Researcher: The target is SirA, the sporulation inhibitor of replication protein from Bacillaceae.

Target sequence: MVRYWIYLLNDEVAAHYRHRTEKVVELLREHQYAKAPLKTICRKQVEFITERLSFSRLELGLKQYFSGHVGKNLERNMFILRNDVGEEALLVVQKRRLLLVADSASLAADIGQALAQLAPSFLAVAADFADYHWLSAPAQGRKFA

Starting minibinder: MIDFNDPEELKKFLLALLEYDEEIKELLEKYKKKGSSKKIKVEAAIELEEILKKKYGPYIAKYAFYLVVEFYNN

Computed backbone of the complex, before any changes:
Amino acid sequence: MVRYWIYLLNDEVAAHYRHRTEKVVELLREHQYAKAPLKTICRKQVEFITERLSFSRLELGLKQYFSGHVGKNLERNMFILRNDVGEEALLVVQKRRLLLVADSASLAADIGQALAQLAPSFLAVAADFADYHWLSAPAQGRKFA
Amino acid sequence: MIDFNDPEELKKFLLALLEYDEEIKELLEKYKKKGSSKKIKVEAAIELEEILKKKYGPYIAKYAFYLVVEFYNN
């Protein structure tokens, strides 16, 4: 089982921080764990560097680029994704990030490739913020840091 | 000495920079006169980060985005 936070960064921010991605991840991590009043500072920074996510745009893109079944649960604001070998993933859509929970790393990678077709600036971050990778075709972005 | 581990003191210091640091104010006014697009604001934050790093160190410099947001909203 694999868990990632997935953020869509503003393209200008992504361009400037591609070679120093760890600074972006630290901003995201600080927001995750901060309490008031630091939380408000961190939230404003995260809202500035990220883009809002559209459930309808994600649905269209997943149906176009993910090879498996794309189900949805509107009450839980999530997609239910299945590949042809019966593995399942949940993709929870939040305002400024996605939560991906996948049965396997292979399924997570396939979903990541589908997301990369929608935008160049998706950043996947481990649930503990200890690791990251860009979903775009050059997933080696962290090697430039 | 300001205790940057105290979030209330950190916030007061950051907001004081917008009021009392003339170099920061001049930079941010320059960008605000160019416009309010996200591209302009990101450019302001990148240049502001370098000024903050030189004057106040890397810990303060990581809040450049917050300062740009507060400047444009006030």
């Amino acid at each position: 089982m694999v868990r990632y936070w997935i953020y869509l960064l503003n393209d200008e921010v992504a361009a400037h921080y591609r070679h120093r991605t760890e600074k972006v991840v630290e901003l995201l991590r600080e927001h995750q764990y901060a309490k008031a009043p630091l939380k408000t500072i961190c939230r404003k920074q995260v809202e500035f560097i990220t883009e809002r996510l559209s459930f309808s745009r994600l649905e269209l893109g997943l149906k176009q680029y993910f090879s498996g079944h794309v189900g949805k649960n509107l009450e839980r604001n999530m997609f239910i994704l299945r590949n042809d070998v019966g593995e399942e993933a949940l993709l929870v859509v939040q305002k400024r990030r996605l939560l991906l929970v996948a049965d396997s790393a292979s399924l997570a990678a396939d979903i990541g490739q589908a997301l990369a077709q929608l935008a160049p600036s998706f950043l996947a971050v481990a649930a503990d913020f200890a690791d990251y990778h860009w979903l775009s075709a050059p997933a080696q972005g962290r090697k430039f840091a | 000495m300001i205790d940057f581990n105290d979030p209330e003191e950190l916030k007061k210091f950051l907001l004081a920079l917008l009021e009392y640091d003339e170099e920061i104010k001049e930079l941010l006014e320059k960008y605000k006169k160019k416009g309010s697009s996200k591209k302009i604001k990101v450019e302001a934050a990148i240049e502001l980060e370098e000024i903050l790093k030189k004057k106040y160190g890397p810990y303060i410099a990581k809040y450049a985005f917050y300062l740009v947001v507060e400047f444009y909203n006030n």

Modeller: All structures and effects on binding here are computed estimates, plausible but not measured.

Researcher: Is predicted binding impaired by K11Q+A16G+I46V?

Modeller: Not at all; it's enhanced, and this mutant becomes the baseline. In binder helix 1, Gln11 rests against target Ile41 as lysine did, while position 16 makes no lasting contact. In helix 3, the smaller Val46 still meets target His16 and Tyr17, and binder Val42 now reaches His16 too. Trimming isoleucine may let the helix settle closer, though no mutation is isolated.

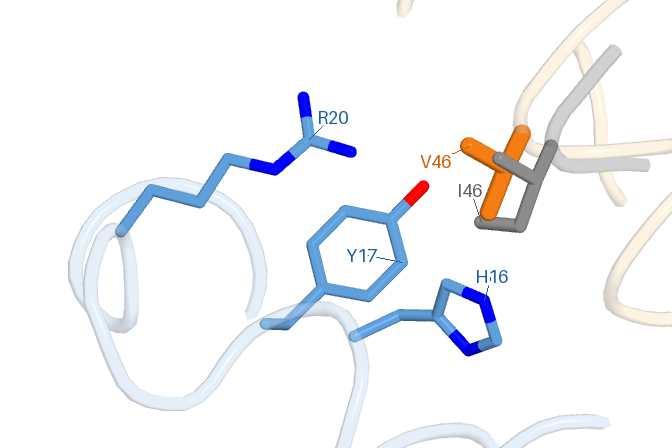
I46V beside target His16, Tyr17 and Arg20, with the old side chain gray, the new one orange and target residues blue. Each close-up shows one of several predicted models, with close polar atoms joined by dashes; only those that persist from model to model count as bonds in the text.

Researcher: Is modelled binding worse or better with E50K?

Modeller: Neither; it's about the same, so the baseline stays. Binder Glu50, in helix 3, only grazes target Arg20, and lysine finds no regular partner. Neighbouring Glu49 loses its salt bridge to target Lys23, apparently at little cost.

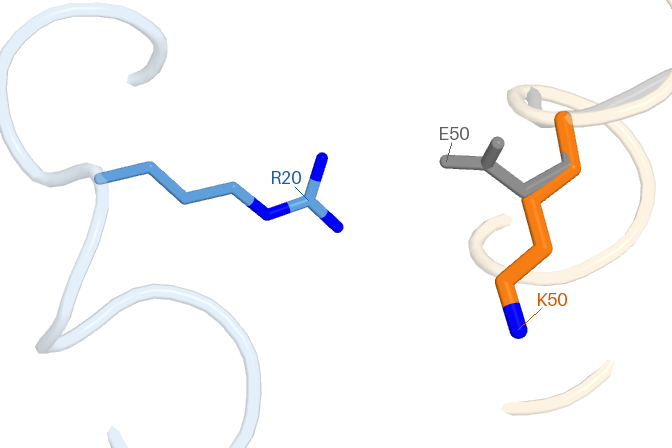
E50K near target Arg20.

Researcher: True or false: E49R would cost the binder some binding.

Modeller: True, binding is predicted to drop. Binder Glu49 hydrogen-bonds to target Tyr17 and forms salt bridges with Arg20 and Lys23. Arginine gives those up and puts positive charge beside a positive patch, which likely explains the loss. Binder Val46 also parts from Tyr17.

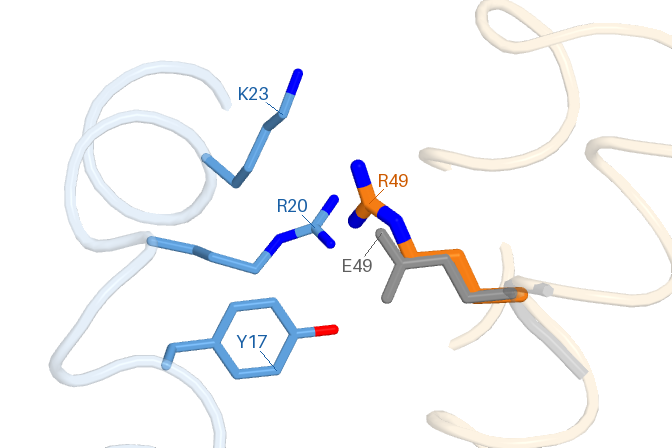
E49R with target Tyr17, Arg20 and Lys23.

Researcher: Does Q11Y+V42Y+Y66K weaken binding?

Modeller: Yes, severely in the prediction, which gives no reliable placement. In the baseline, binder Val42 nestles among target Glu12, Val13, His16 and Phe48, while Tyr66, in binder helix 4, lies against target Ile41, Lys44 and Gln45. Crowding the first site or removing the ring from the second could hurt, as could enlarging binder Gln11.

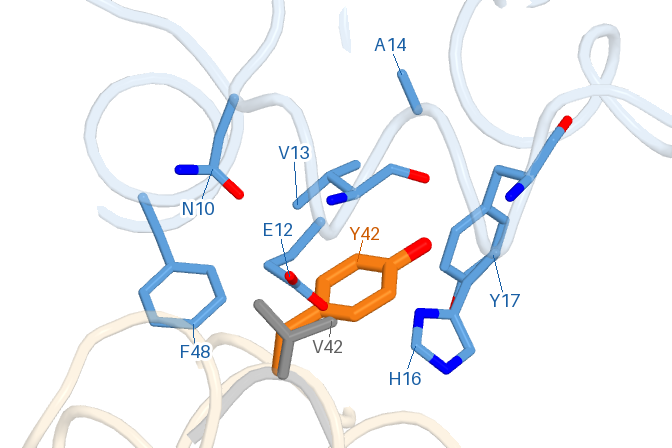
V42Y overlaid on the baseline pose, near target Glu12, Val13, His16 and Phe48.

Researcher: Is binding impaired by Q11L+L27V+V42F?

Modeller: Yes, it's predicted to suffer. Binder Leu11 and Phe42 keep their predecessors' partners, and position 27, in helix 2, stays off the interface. However, binder Val46 and Glu49 lose target Tyr17, and Glu49 also loses target Arg20. The bulky phenylalanine may prop helix 3 away from the surface.

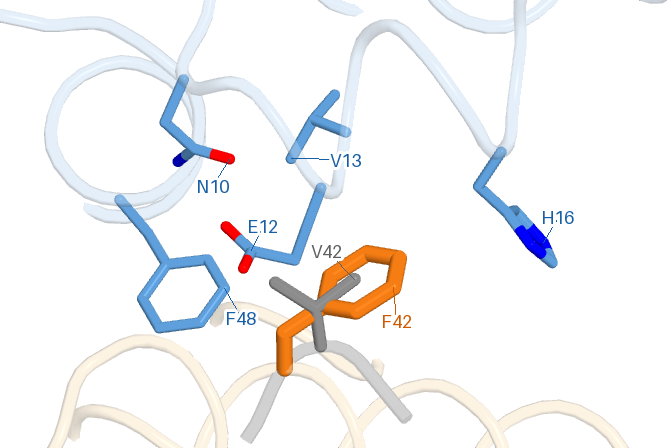
V42F among target Glu12, Val13, His16 and Phe48.

Researcher: Is binding worse or better with P7S+E43Q+Y63M?

Modeller: Far worse, as modelled, and the binder's position becomes uncertain. In the baseline, its Pro7 sits against target Pro37 and Leu38, and its Glu43 just brushes target His16. Its Tyr63, in helix 4, hydrogen-bonds to target Glu30 and covers Leu38 and Ile41. Methionine lacks both ring and hydroxyl, making it one plausible cause.

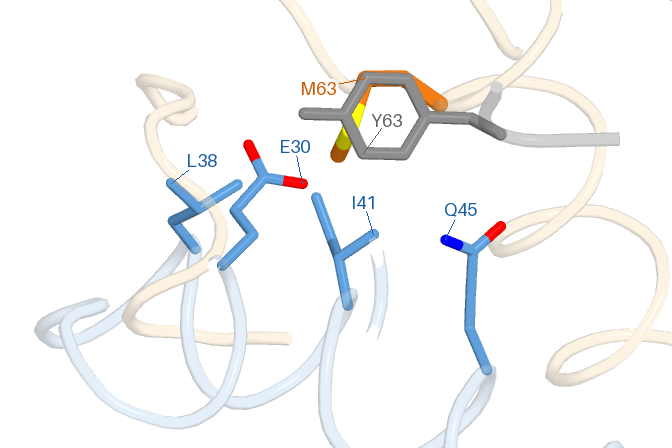
Y63M overlaid on the baseline pose, with target Glu30, Leu38, Ile41 and Gln45.

Researcher: True or false: A64F+F65Y+E70Y would cost some binding.

Modeller: True, the expected loss is large, with no dependable bound arrangement. All lie in binder helix 4. Ala64 skims target Gln45; binder Phe65 fits among target Tyr17, Leu27, Gln45, Phe48 and Ile49; and binder Glu70 pairs with target Lys44. Added bulk, a hydroxyl in a mostly hydrophobic pocket and a missing charge could each contribute.

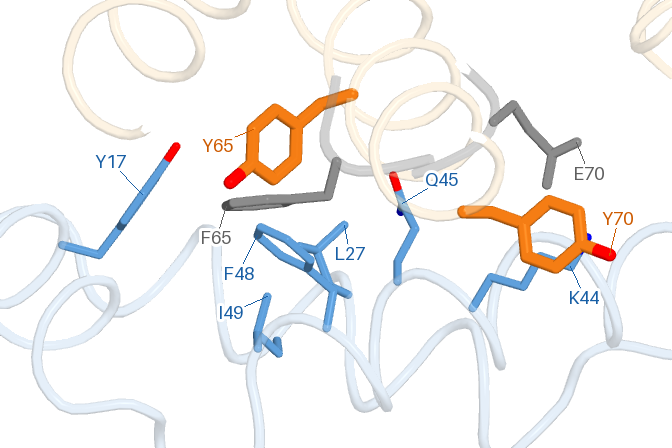
F65Y+E70Y overlaid on the baseline pose, near target Tyr17, Leu27, Lys44 and Phe48.

Researcher: Does L10Y+Q11M+Y63M weaken binding?

Modeller: Yes, predicted binding falls sharply. Binder Tyr10 gains packing with target Leu38, binder Met11 with target Pro37, and binder Glu50 bridges to target Arg20. But Met63 keeps only target Ile41, losing Glu30 and Leu38. Binder Pro7 also leaves Leu38, and binder Lys62 loses a salt bridge to target Glu26. Suspicion again falls on Y63M, though it never appears alone.

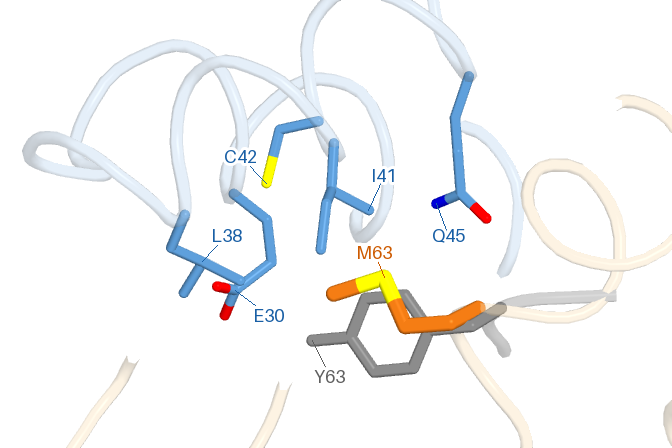
Y63M with target Glu30, Leu38 and Ile41.

Researcher: Is predicted binding impaired by I24V+K41Q+P58A?

Modeller: No, it's enhanced, and this becomes the baseline. Binder Gln41, in helix 3, lies on target Phe48 as lysine did, and binder Val68 now joins it, while the bridge to target Glu26 disappears. Positions 24 and 58, in binder helices 2 and 4, make no lasting target contact. Fuller packing around Phe48 may help, but the credit can't be assigned.

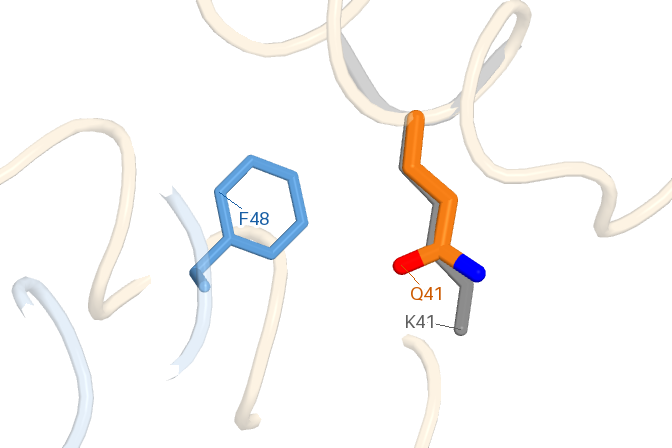
K41Q beside target Phe48.

Researcher: Is binding worse or better with A64P?

Modeller: Better, by prediction, so Pro64 joins the baseline. Like alanine, it hardly reaches target Gln45, but neighbouring binder Tyr63 now packs against that residue. Proline often disrupts helices; here its rigid backbone may adjust helix 4 favorably.

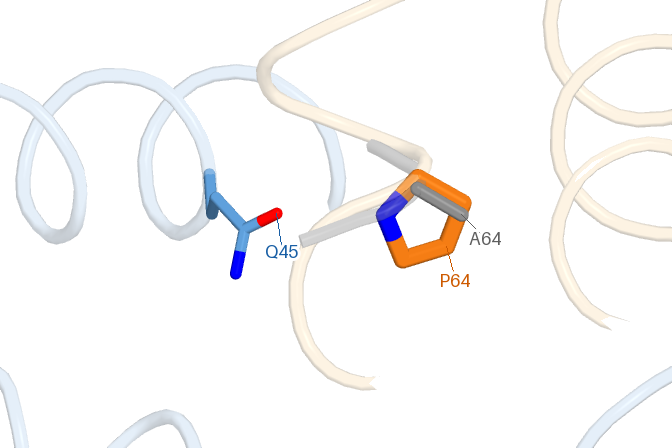
A64P near target Gln45.

Researcher: True or false: P7M+K38Y+P64T would cost some binding.

Modeller: True, computed binding declines. Binder Lys38, in helix 3, rests on target Asn10 and Phe48 and hydrogen-bonds to the Phe48 backbone; tyrosine keeps only the Phe48 packing. Binder Met7 retains proline's partners, but with Thr64 present, Tyr63 loses target Gln45. Binder Lys53 also nears the like-charged target Arg20, so several causes are possible.

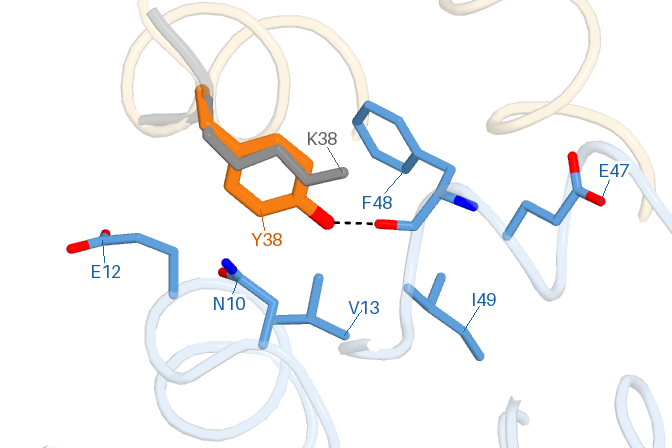
K38Y with target Asn10, Glu47 and Phe48.

Researcher: Does K38L+Y63W+Y66F weaken binding?

Modeller: Yes, the predicted weakening is large. Binder Leu38 cannot hydrogen-bond to the target's Phe48 backbone. Binder Trp63 reaches target Cys42 but gives up Glu30 and Gln45, and binder Val68 slips off Phe48. Binder Phe66 preserves tyrosine's contacts, so the missing hydrogen bonds look the likelier cause.

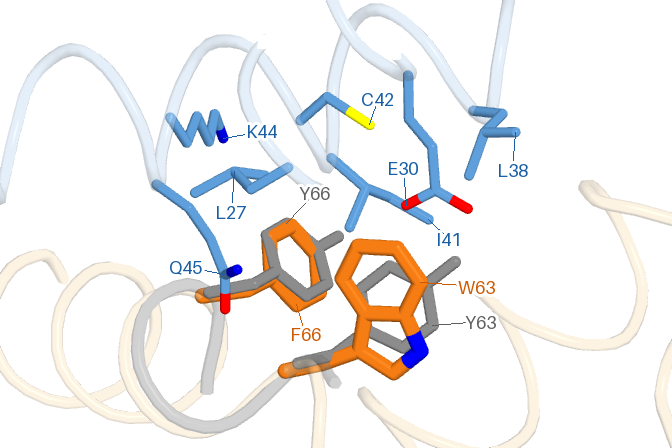
Y63W+Y66F with target Glu30, Ile41, Cys42, Lys44 and Gln45.

Researcher: Is binding impaired by L10W+K38L+K39Y?

Modeller: Yes, heavily in the prediction, leaving no trustworthy contacts to read. In the baseline, binder Leu10 touches target Ile41, and binder Lys39 lies against target Glu12. Losing the Lys38 hydrogen bond may be enough, though the larger rings could also fit poorly.

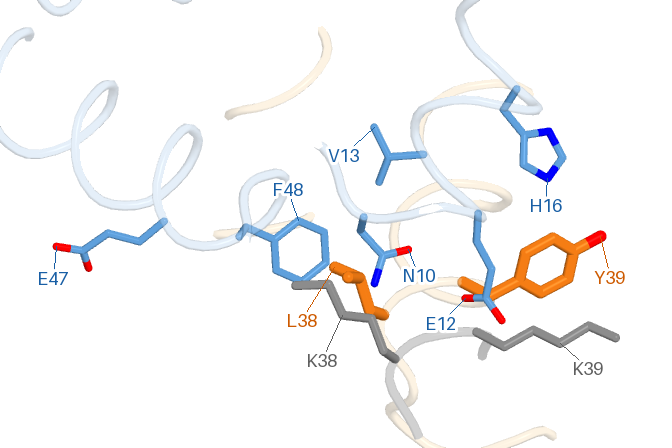
K38L+K39Y near target Asn10, Glu12 and Phe48.

Researcher: Is binding worse or better with K38M+K39R+Y63I?

Modeller: Much worse, as computed, and the complex is too uncertain to interpret. Arginine preserves the charge at binder position 39, but methionine and isoleucine cannot supply the side-chain hydrogen bonds to target Phe48 and Glu30. The binder plausibly loses an anchor on both helix 3 and helix 4.

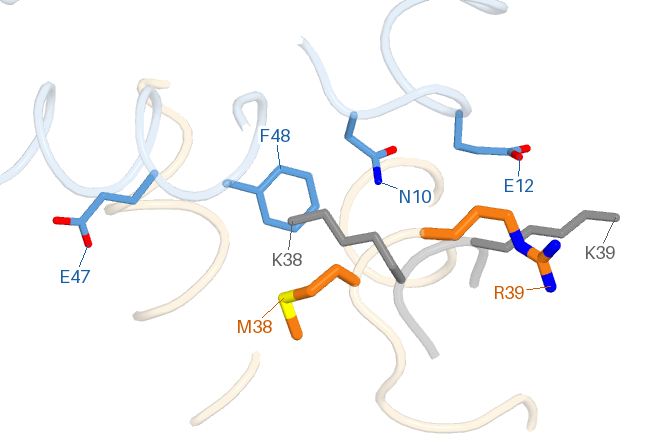
K38M+K39R overlaid on the baseline pose, near target Asn10, Glu12 and Phe48.

Researcher: True or false: K38R+K39M+E70D would cost some binding.

Modeller: True, a great deal of predicted binding is lost, even though binder Arg38 keeps lysine's contacts, hydrogen bond included. Binder Met39 still touches target Glu12 but offers no opposite charge. The shorter Asp70 no longer reaches target Lys44, and binder Val68 loses target Phe48. The broken salt bridge is a reasonable suspect, but the other mutations aren't cleared.

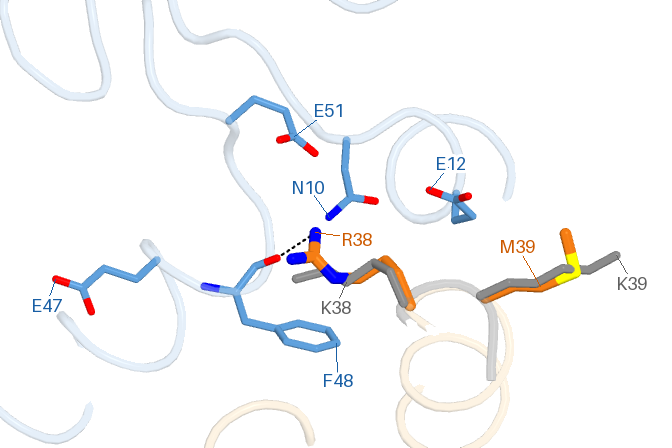
K38R+K39M with target Asn10, Glu12 and Phe48.

Researcher: Does K38E+Q41N+E49K weaken binding?

Modeller: Yes, greatly, as modelled. Binder Glu38 hydrogen-bonds to target Asn10 but leaves Phe48 and sits near the negative Glu51. Binder Lys49 forfeits the bridges to target Arg20 and Lys23 and scarcely meets Tyr17. Binder Asn41 still contacts Phe48, so the charge reversals probably matter most.

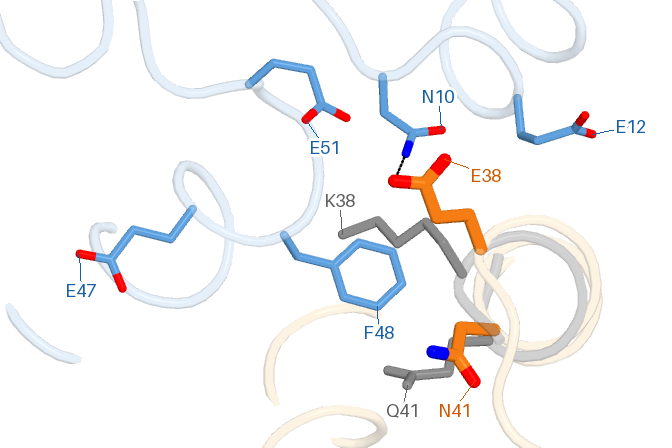
K38E+Q41N with target Asn10, Phe48 and Glu51.

Researcher: Is binding impaired by P7V+K38D+K62R?

Modeller: Yes, it's expected to weaken. Binder Val7 keeps proline's contacts, and Arg62, in helix 4, bridges to target Glu26 as well as Glu30. Binder Asp38, like glutamate, trades target Phe48 for a hydrogen bond to Asn10 and faces Glu51's like charge. That seems to outweigh the added bridge.

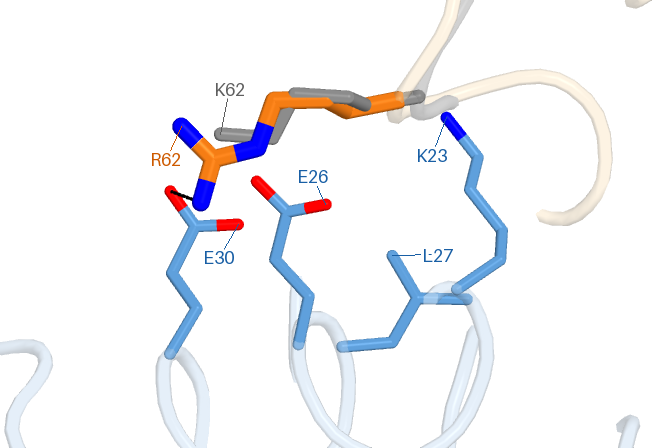
K62R near target Lys23, Glu26, Leu27 and Glu30.

Researcher: Is binding worse or better with K38L alone?

Modeller: Far worse, by prediction. Binder Leu38 still lies against target Asn10 and Phe48, but the positive charge and the hydrogen bond to the Phe48 backbone are gone. This suggests that lysine's amino group is what matters, and K38L could by itself account for the earlier losses in mutants carrying it.

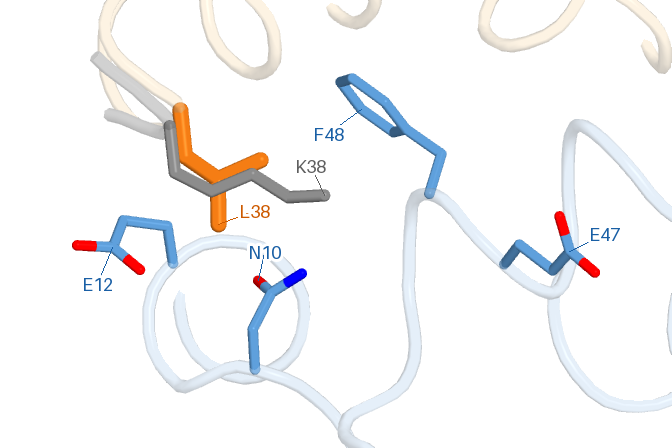
K38L with target Asn10, Glu12, Glu47 and Phe48.

Researcher: Which design comes out best overall?

Modeller: The one carrying K11Q+A16G+I24V+K41Q+I46V+P58A+A64P. It is predicted to bind far better than the start, with a confidently modelled interface.

Final sequence: MIDFNDPEELQKFLLGLLEYDEEVKELLEKYKKKGSSKKIQVEAAVELEEILKKKYGAYIAKYPFYLVVEFYNN

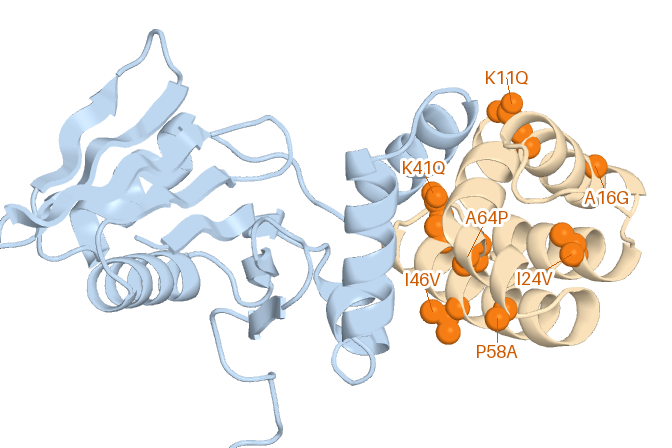
The final complex, with the target pale blue, the binder pale orange and side chains that differ from the start as orange spheres.

Researcher: What does this target want from a binder?

Modeller: The predictions favor hydrophobic packing from helices 3 and 4, edged by well-placed charges. Single mutations give the clearest support to binder Lys38, bonding to the target's Phe48 backbone; binder Glu49, facing target Tyr17, Arg20 and Lys23; and binder Pro64.

Combined mutants suggest, less firmly, compact valines at binder positions 42 and 46, phenylalanine at 65 for the hydrophobic pocket and an aromatic ring at 66. They also favor binder Tyr63 for target Glu30 and binder Glu70 for target Lys44. Avoid replacing Lys38, putting positive charge at 49, adding bulk at 42 or losing the Tyr63 hydrogen bond. The predicted gains come from modest changes that leave these anchors in place.